# Designing a minibinder for a Burkholderia fimbrial adhesion domain

The starting design is a helical, 63-residue minibinder set against a fimbrial-type adhesion domain from Burkholderia. Every structure and effect here is a computed prediction, not a measurement.

Target: MNIKTTIALAAFALATVSGAAMAQSTGTNSGQINFTGEITTAPCSIDGTNANQTVPLGSISTNALQTAGATSTPKDFQIALTGCSLNTVQSASVTFQGVSDLNSPDLLALTAGPTTAKNVAVGIYDVFNKKELALNSASDGIPIANGSNVLPFQAYYKATGSGVTAGDANASAQFTVSYN

Starting design: SDDEDEEDLTEEEKKEMQEKTDKNFEEMKKKFGIDDPDMLKILYRHLRRNVVYDKRKKKEEKQ

The binder's second helix rests M28 and K31 on the target's V89. Its third helix lies across the target's F128, P143 and S148 to V150, and binder K57 forms a salt bridge with target D47. This is the first working design, and only an improved variant replaces it.

1. Do D to I at position 54 and K to E at position 57 help or hurt? Result: They hurt predicted binding badly. No reliable pose emerges. Isoleucine cannot supply D54's side-chain hydrogen bonding to target S148, and glutamate would face the like-charged target D47, so either could be responsible.

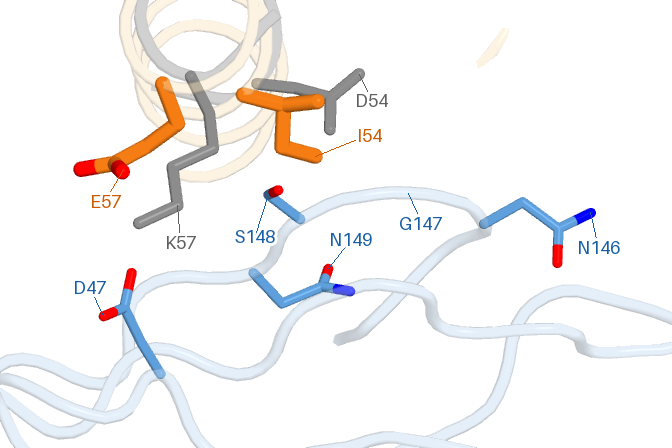
D54I and K57E, overlaid on the earlier pose near target D47 and S148, with old side chains gray, new ones orange and target residues blue. The close-ups each come from a single predicted structure, whose polar contacts are dashed; the text counts only contacts that most of the models share.

2. Do K to L at position 31 and K to L at position 57 compromise binding? Result: Yes, predicted binding is weaker. The model cannot place this variant with confidence. The lysines hydrogen-bond to the target's V89 backbone and pair with its D47, and leucine's side chain can do neither.

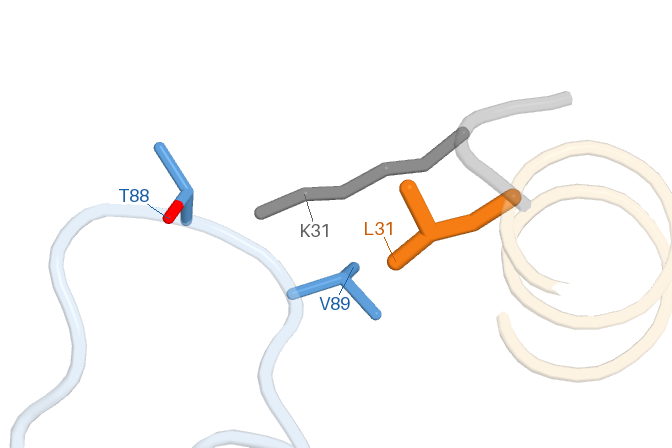
K31L beside target T88 and V89.

3. Do M to K at position 39, H to M at position 46 and E to A at position 60 make a gain-of-binding variant? Result: Yes, a gain is predicted, and all three carry forward. M46 trades a hydrogen bond to the target's P143 backbone for packing on P152, plausibly suiting this nonpolar patch. K39 still touches target F128, A60 makes no lasting contact, and binder D36 now pairs with target K130. The credit cannot be divided.

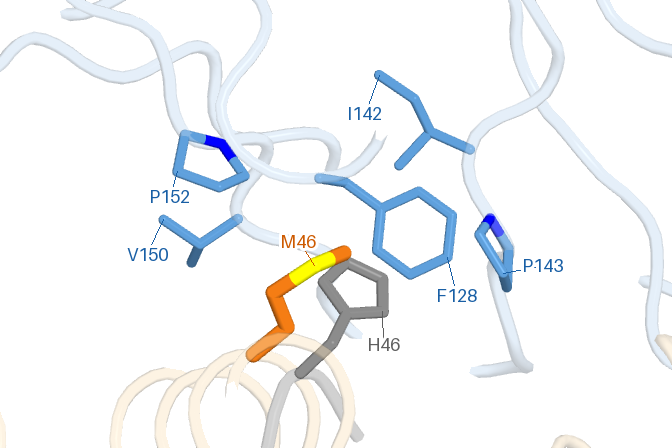
H46M among target F128, P143 and P152.

4. Does N to Q at position 50 help or hurt? Result: It hurts the prediction severely. No dependable pose remains. The binder's asparagine hydrogen-bonds along target S148 to V150, and glutamine's extra carbon may not fit there.

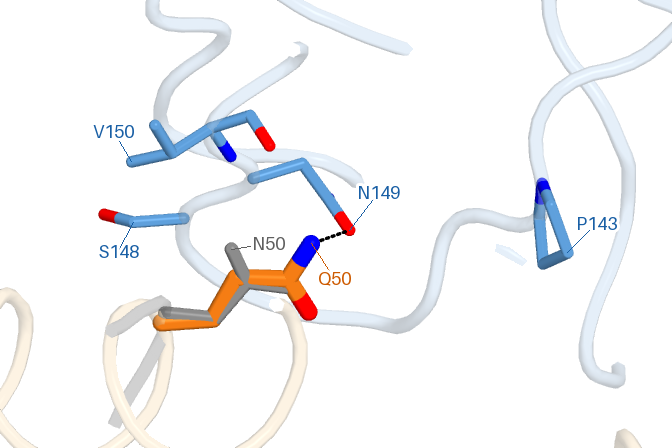
N50Q beside target S148, N149 and V150.

5. Do I to V at position 42 and L to Q at position 43 compromise binding? Result: Yes, predicted binding falls sharply. The binder's placement becomes uncertain. Both original residues touch target F128, and L43 also covers P143, a nonpolar surface that probably suits glutamine poorly.

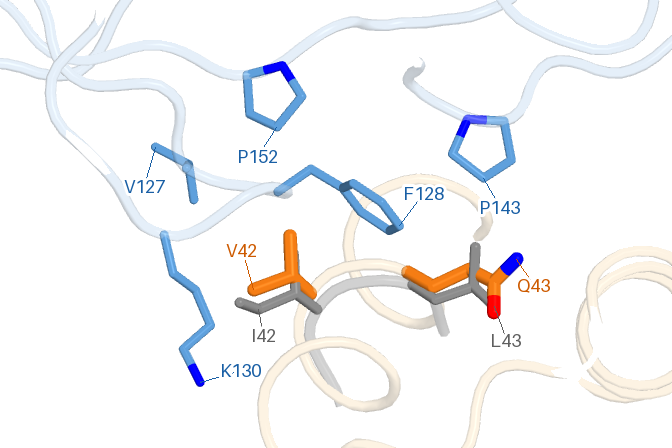
I42V and L43Q near target F128 and P143.

6. Do I to E at position 34 and I to N at position 42 make a gain-of-binding variant? Result: No, a large loss is predicted. The complex has no convincing pose. Both isoleucines lie against target F128, and polar replacements likely give its ring poorer cover.

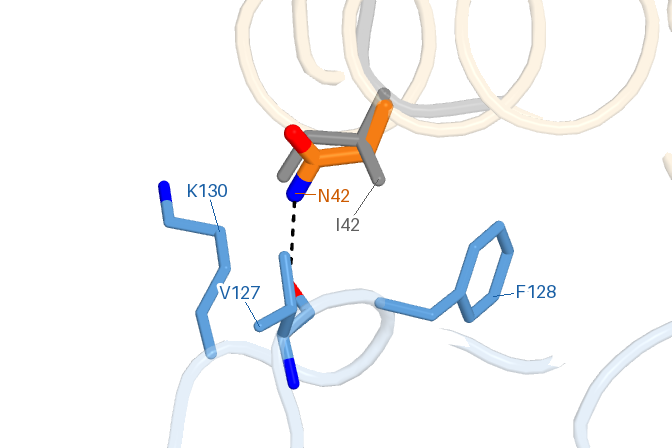
I42N near target V127, F128 and K130.

7. Do I to Y at position 34 and K to R at position 39 help or hurt? Result: They hurt greatly in the model. No trustworthy pose is found. Both positions border target F128, where two larger side chains may cause crowding.

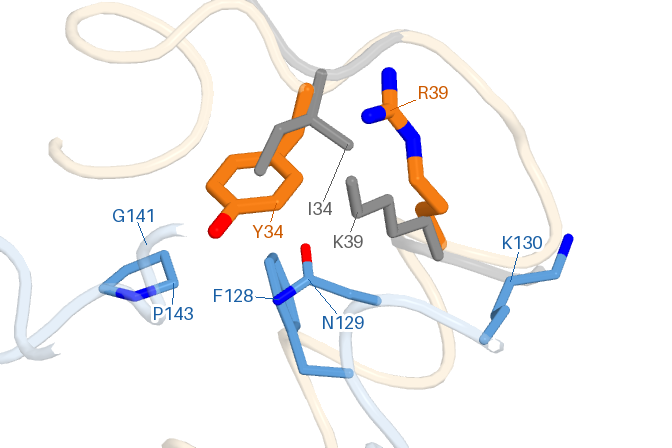
K39R and I34Y, overlaid on the earlier pose around target F128.

8. Do I to L at position 42, L to Y at position 43 and R to G at position 49 compromise binding? Result: Yes, predicted binding is far weaker. The pose is unresolved. Tyrosine may be too bulky against target P143, while glycine removes the side chain resting on target V150 and could loosen the helix.

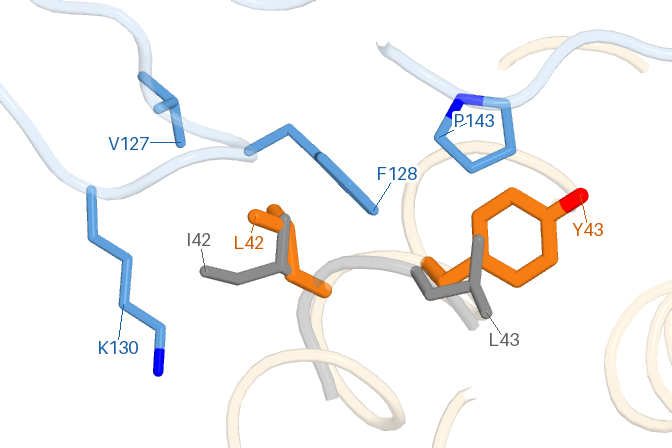
I42L and L43Y near target F128 and P143.

9. Do Q to K at position 18 and N to G at position 50 make a gain-of-binding variant? Result: Yes, predicted binding improves, and both join the working design. Position 18 stays off the interface. G50 gives up asparagine's hydrogen bonds and only grazes target S148 to V150, while binder M46 picks up target I142. Removing bulk may let the helix settle better, though glycine's effect is not isolated.

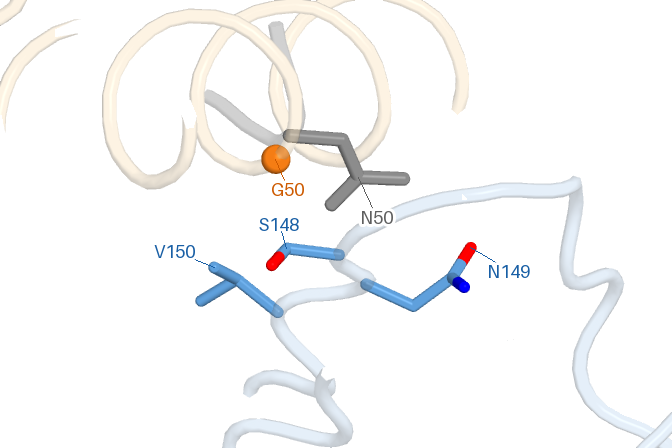
N50G opposite target S148, N149 and V150.

10. Do K to M at position 39, M to H at position 46 and G to N at position 50 help or hurt? Result: They hurt predicted binding considerably. These reversions restore hydrogen bonds to the target's P143 and V150 backbone. But position 46 leaves target I142 and P152, and binder D36 and D38 lose their salt bridges to target K130. The hydrogen bonds apparently cannot compensate.

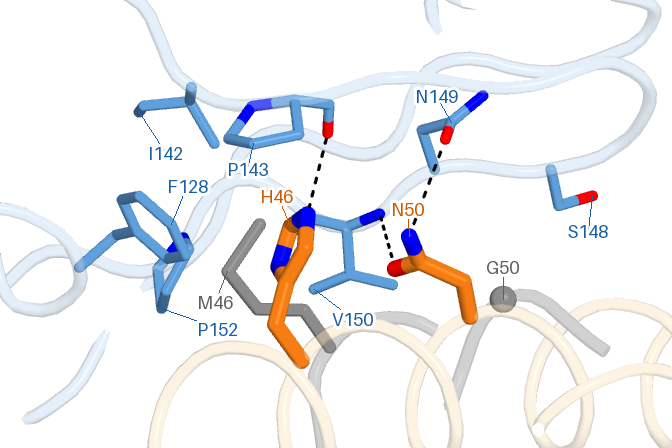
M46H and G50N near target P143, N149 and V150.

11. Does M to I at position 28 compromise binding? Result: It doesn't; it strengthens predicted binding and enters the working design. Isoleucine keeps target V89 and P143 but drops I144 and A145, and binder I34 leaves target F128. The contacts don't explain the gain, though a compact, less flexible side chain may fit better.

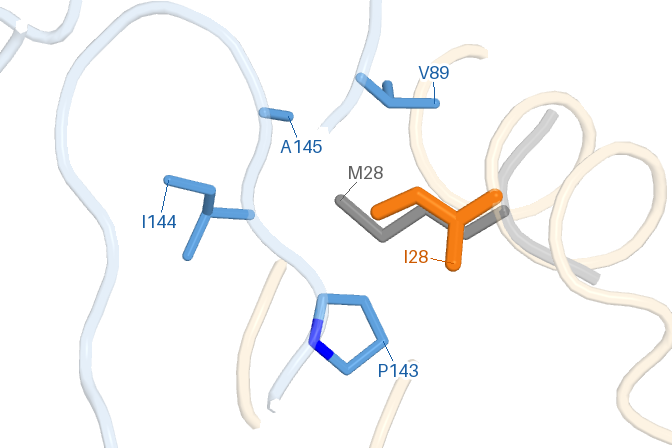
M28I near target V89, P143 and I144.

12. Do I to V at position 42 and M to Q at position 46 make a gain-of-binding variant? Result: No, the model predicts a steep loss. V42 no longer reaches target K130. Q46 hydrogen-bonds to the target's P143 backbone and touches L151, but abandons F128, I142 and P152, probably a poor trade.

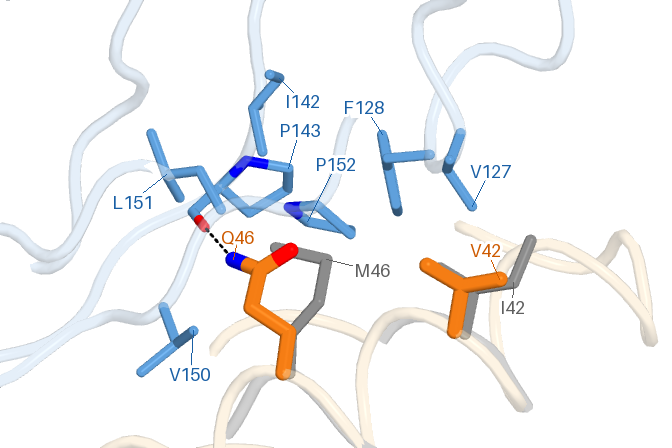
M46Q and I42V near target F128, P143 and L151.

13. Do D to E at position 38, K to R at position 59 and K to Q at position 62 help or hurt? Result: Neither, by prediction, so the working design stands. E38 preserves the salt bridge to target K130, suggesting either acid serves. The other positions have no persistent target contact.

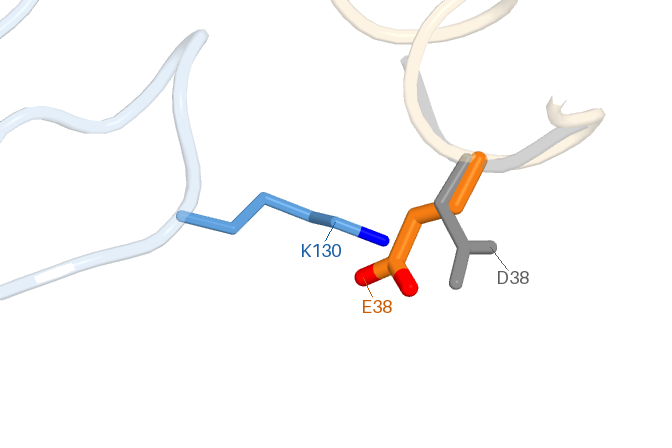
D38E beside target K130.

14. Does K to W at position 39 compromise binding? Result: Yes, predicted binding declines. Tryptophan still touches target F128 and adds a hydrogen bond to its backbone, while binder D54 loses target G147. The contacts offer no clear cause, though the bulky ring may shift the helix.

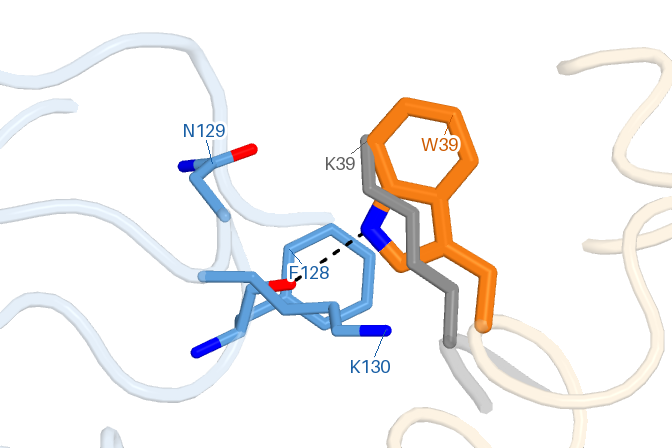
K39W beside target F128, N129 and K130.

15. Do E to L at position 27, I to L at position 42 and Y to K at position 53 make a gain-of-binding variant? Result: No, predicted binding is about level, and none is kept. L27 holds target V89, and L42 holds V127 and F128. K53 loses tyrosine's hydrogen bonds to the target's D47 and N50 and rests on V150 instead, so tyrosine seems dispensable in this combination.

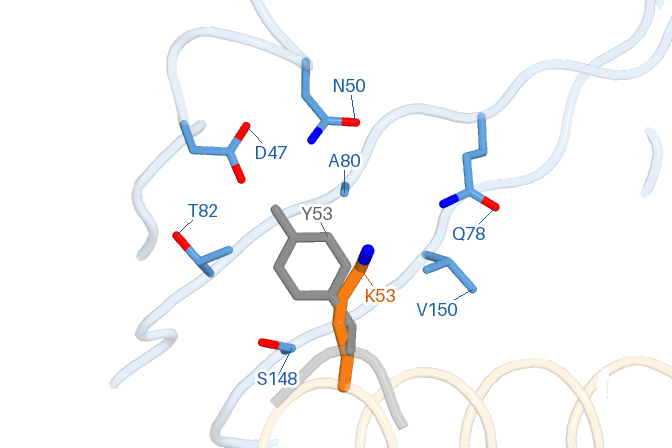
Y53K near target D47, N50 and V150.

16. Does I to V at position 42, alone, help or hurt? Result: Neither; the prediction hardly moves, and isoleucine stays. Valine retains target V127 and F128, while binder D38 and K39 take over packing against K130. This points to Q46 as the problem in variant 12 and, less directly, Q43 in variant 5.

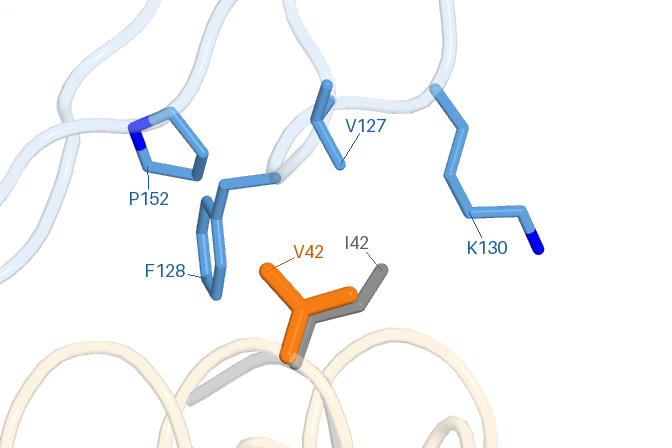
I42V near target V127, F128 and K130.

17. Do K to R at position 31 and M to R at position 46 compromise binding? Result: Yes, predicted binding drops heavily. R31 keeps lysine's contacts with target V89. R46 swaps nonpolar packing for hydrogen bonds to the target's P143 and V150 backbone, and binder L43 loses P143. Position 46 is the likelier cause.

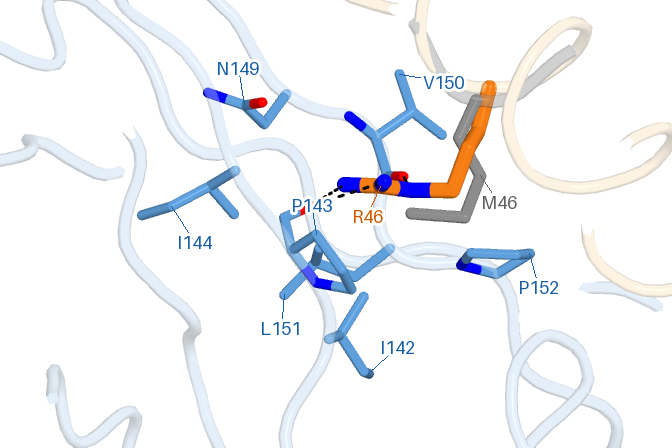
M46R near target I142, P143 and V150.

18. Do E to R at position 27, F to V at position 32 and Y to E at position 53 make a gain-of-binding variant? Result: No, a loss is predicted. R27 leaves target V89, and V32 loses phenylalanine's hold on target Q90, S91 and P143. Binder I28 and K31 also lose contacts with V89. E53 retains only target S148 and may be repelled by D47.

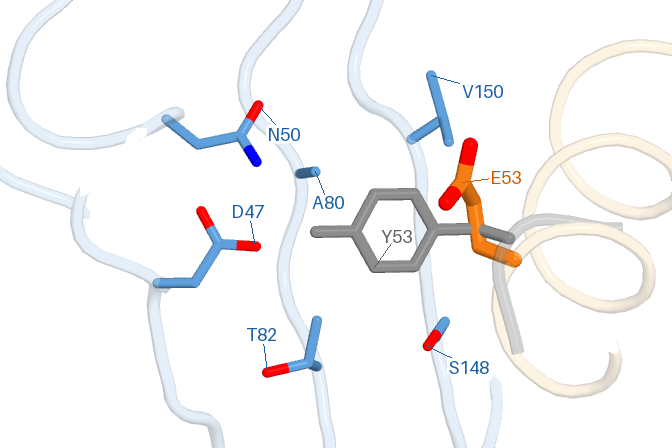
Y53E near target D47, N50 and S148.

The best design overall is variant 11, carrying Q18K, M28I, M39K, H46M, N50G and E60A. Its interface is confidently modelled, with far better predicted binding than the start.

Final design: SDDEDEEDLTEEEKKEMKEKTDKNFEEIKKKFGIDDPDKLKILYRMLRRGVVYDKRKKKAEKQ

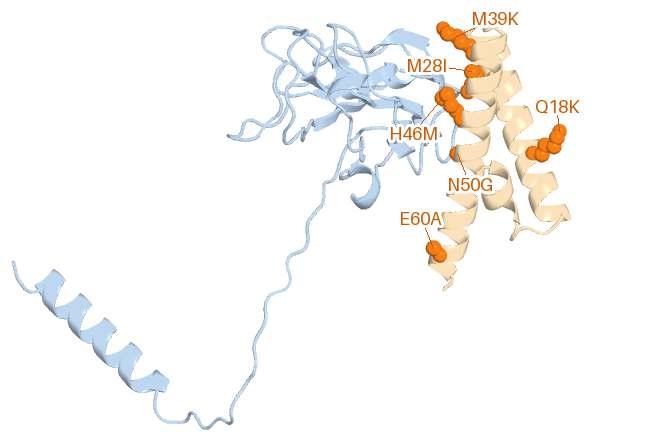
The final complex, with the target pale blue, the binder pale orange and changed side chains as orange spheres.

The predictions favor nonpolar cover over the target's V89, F128, I142, P143 and P152. On the binder, that means isoleucine at 28, phenylalanine at 32, leucine at 43, methionine at 46, and isoleucine, valine or leucine at 42. Glycine is favored at 50, facing target S148 to V150.

Around this core, the favored design pairs acids at 36 and 38 with target K130, K31 with the target's V89 backbone, D54 with target S148 and K57 with target D47. Several of these preferences rest on combined mutations.

The predictions argue against polar residues at 42, 43 and 46, glutamine at 50, tryptophan at 39 and probably acids facing target D47. Here, extra hydrogen bonds do not appear to repay lost nonpolar packing.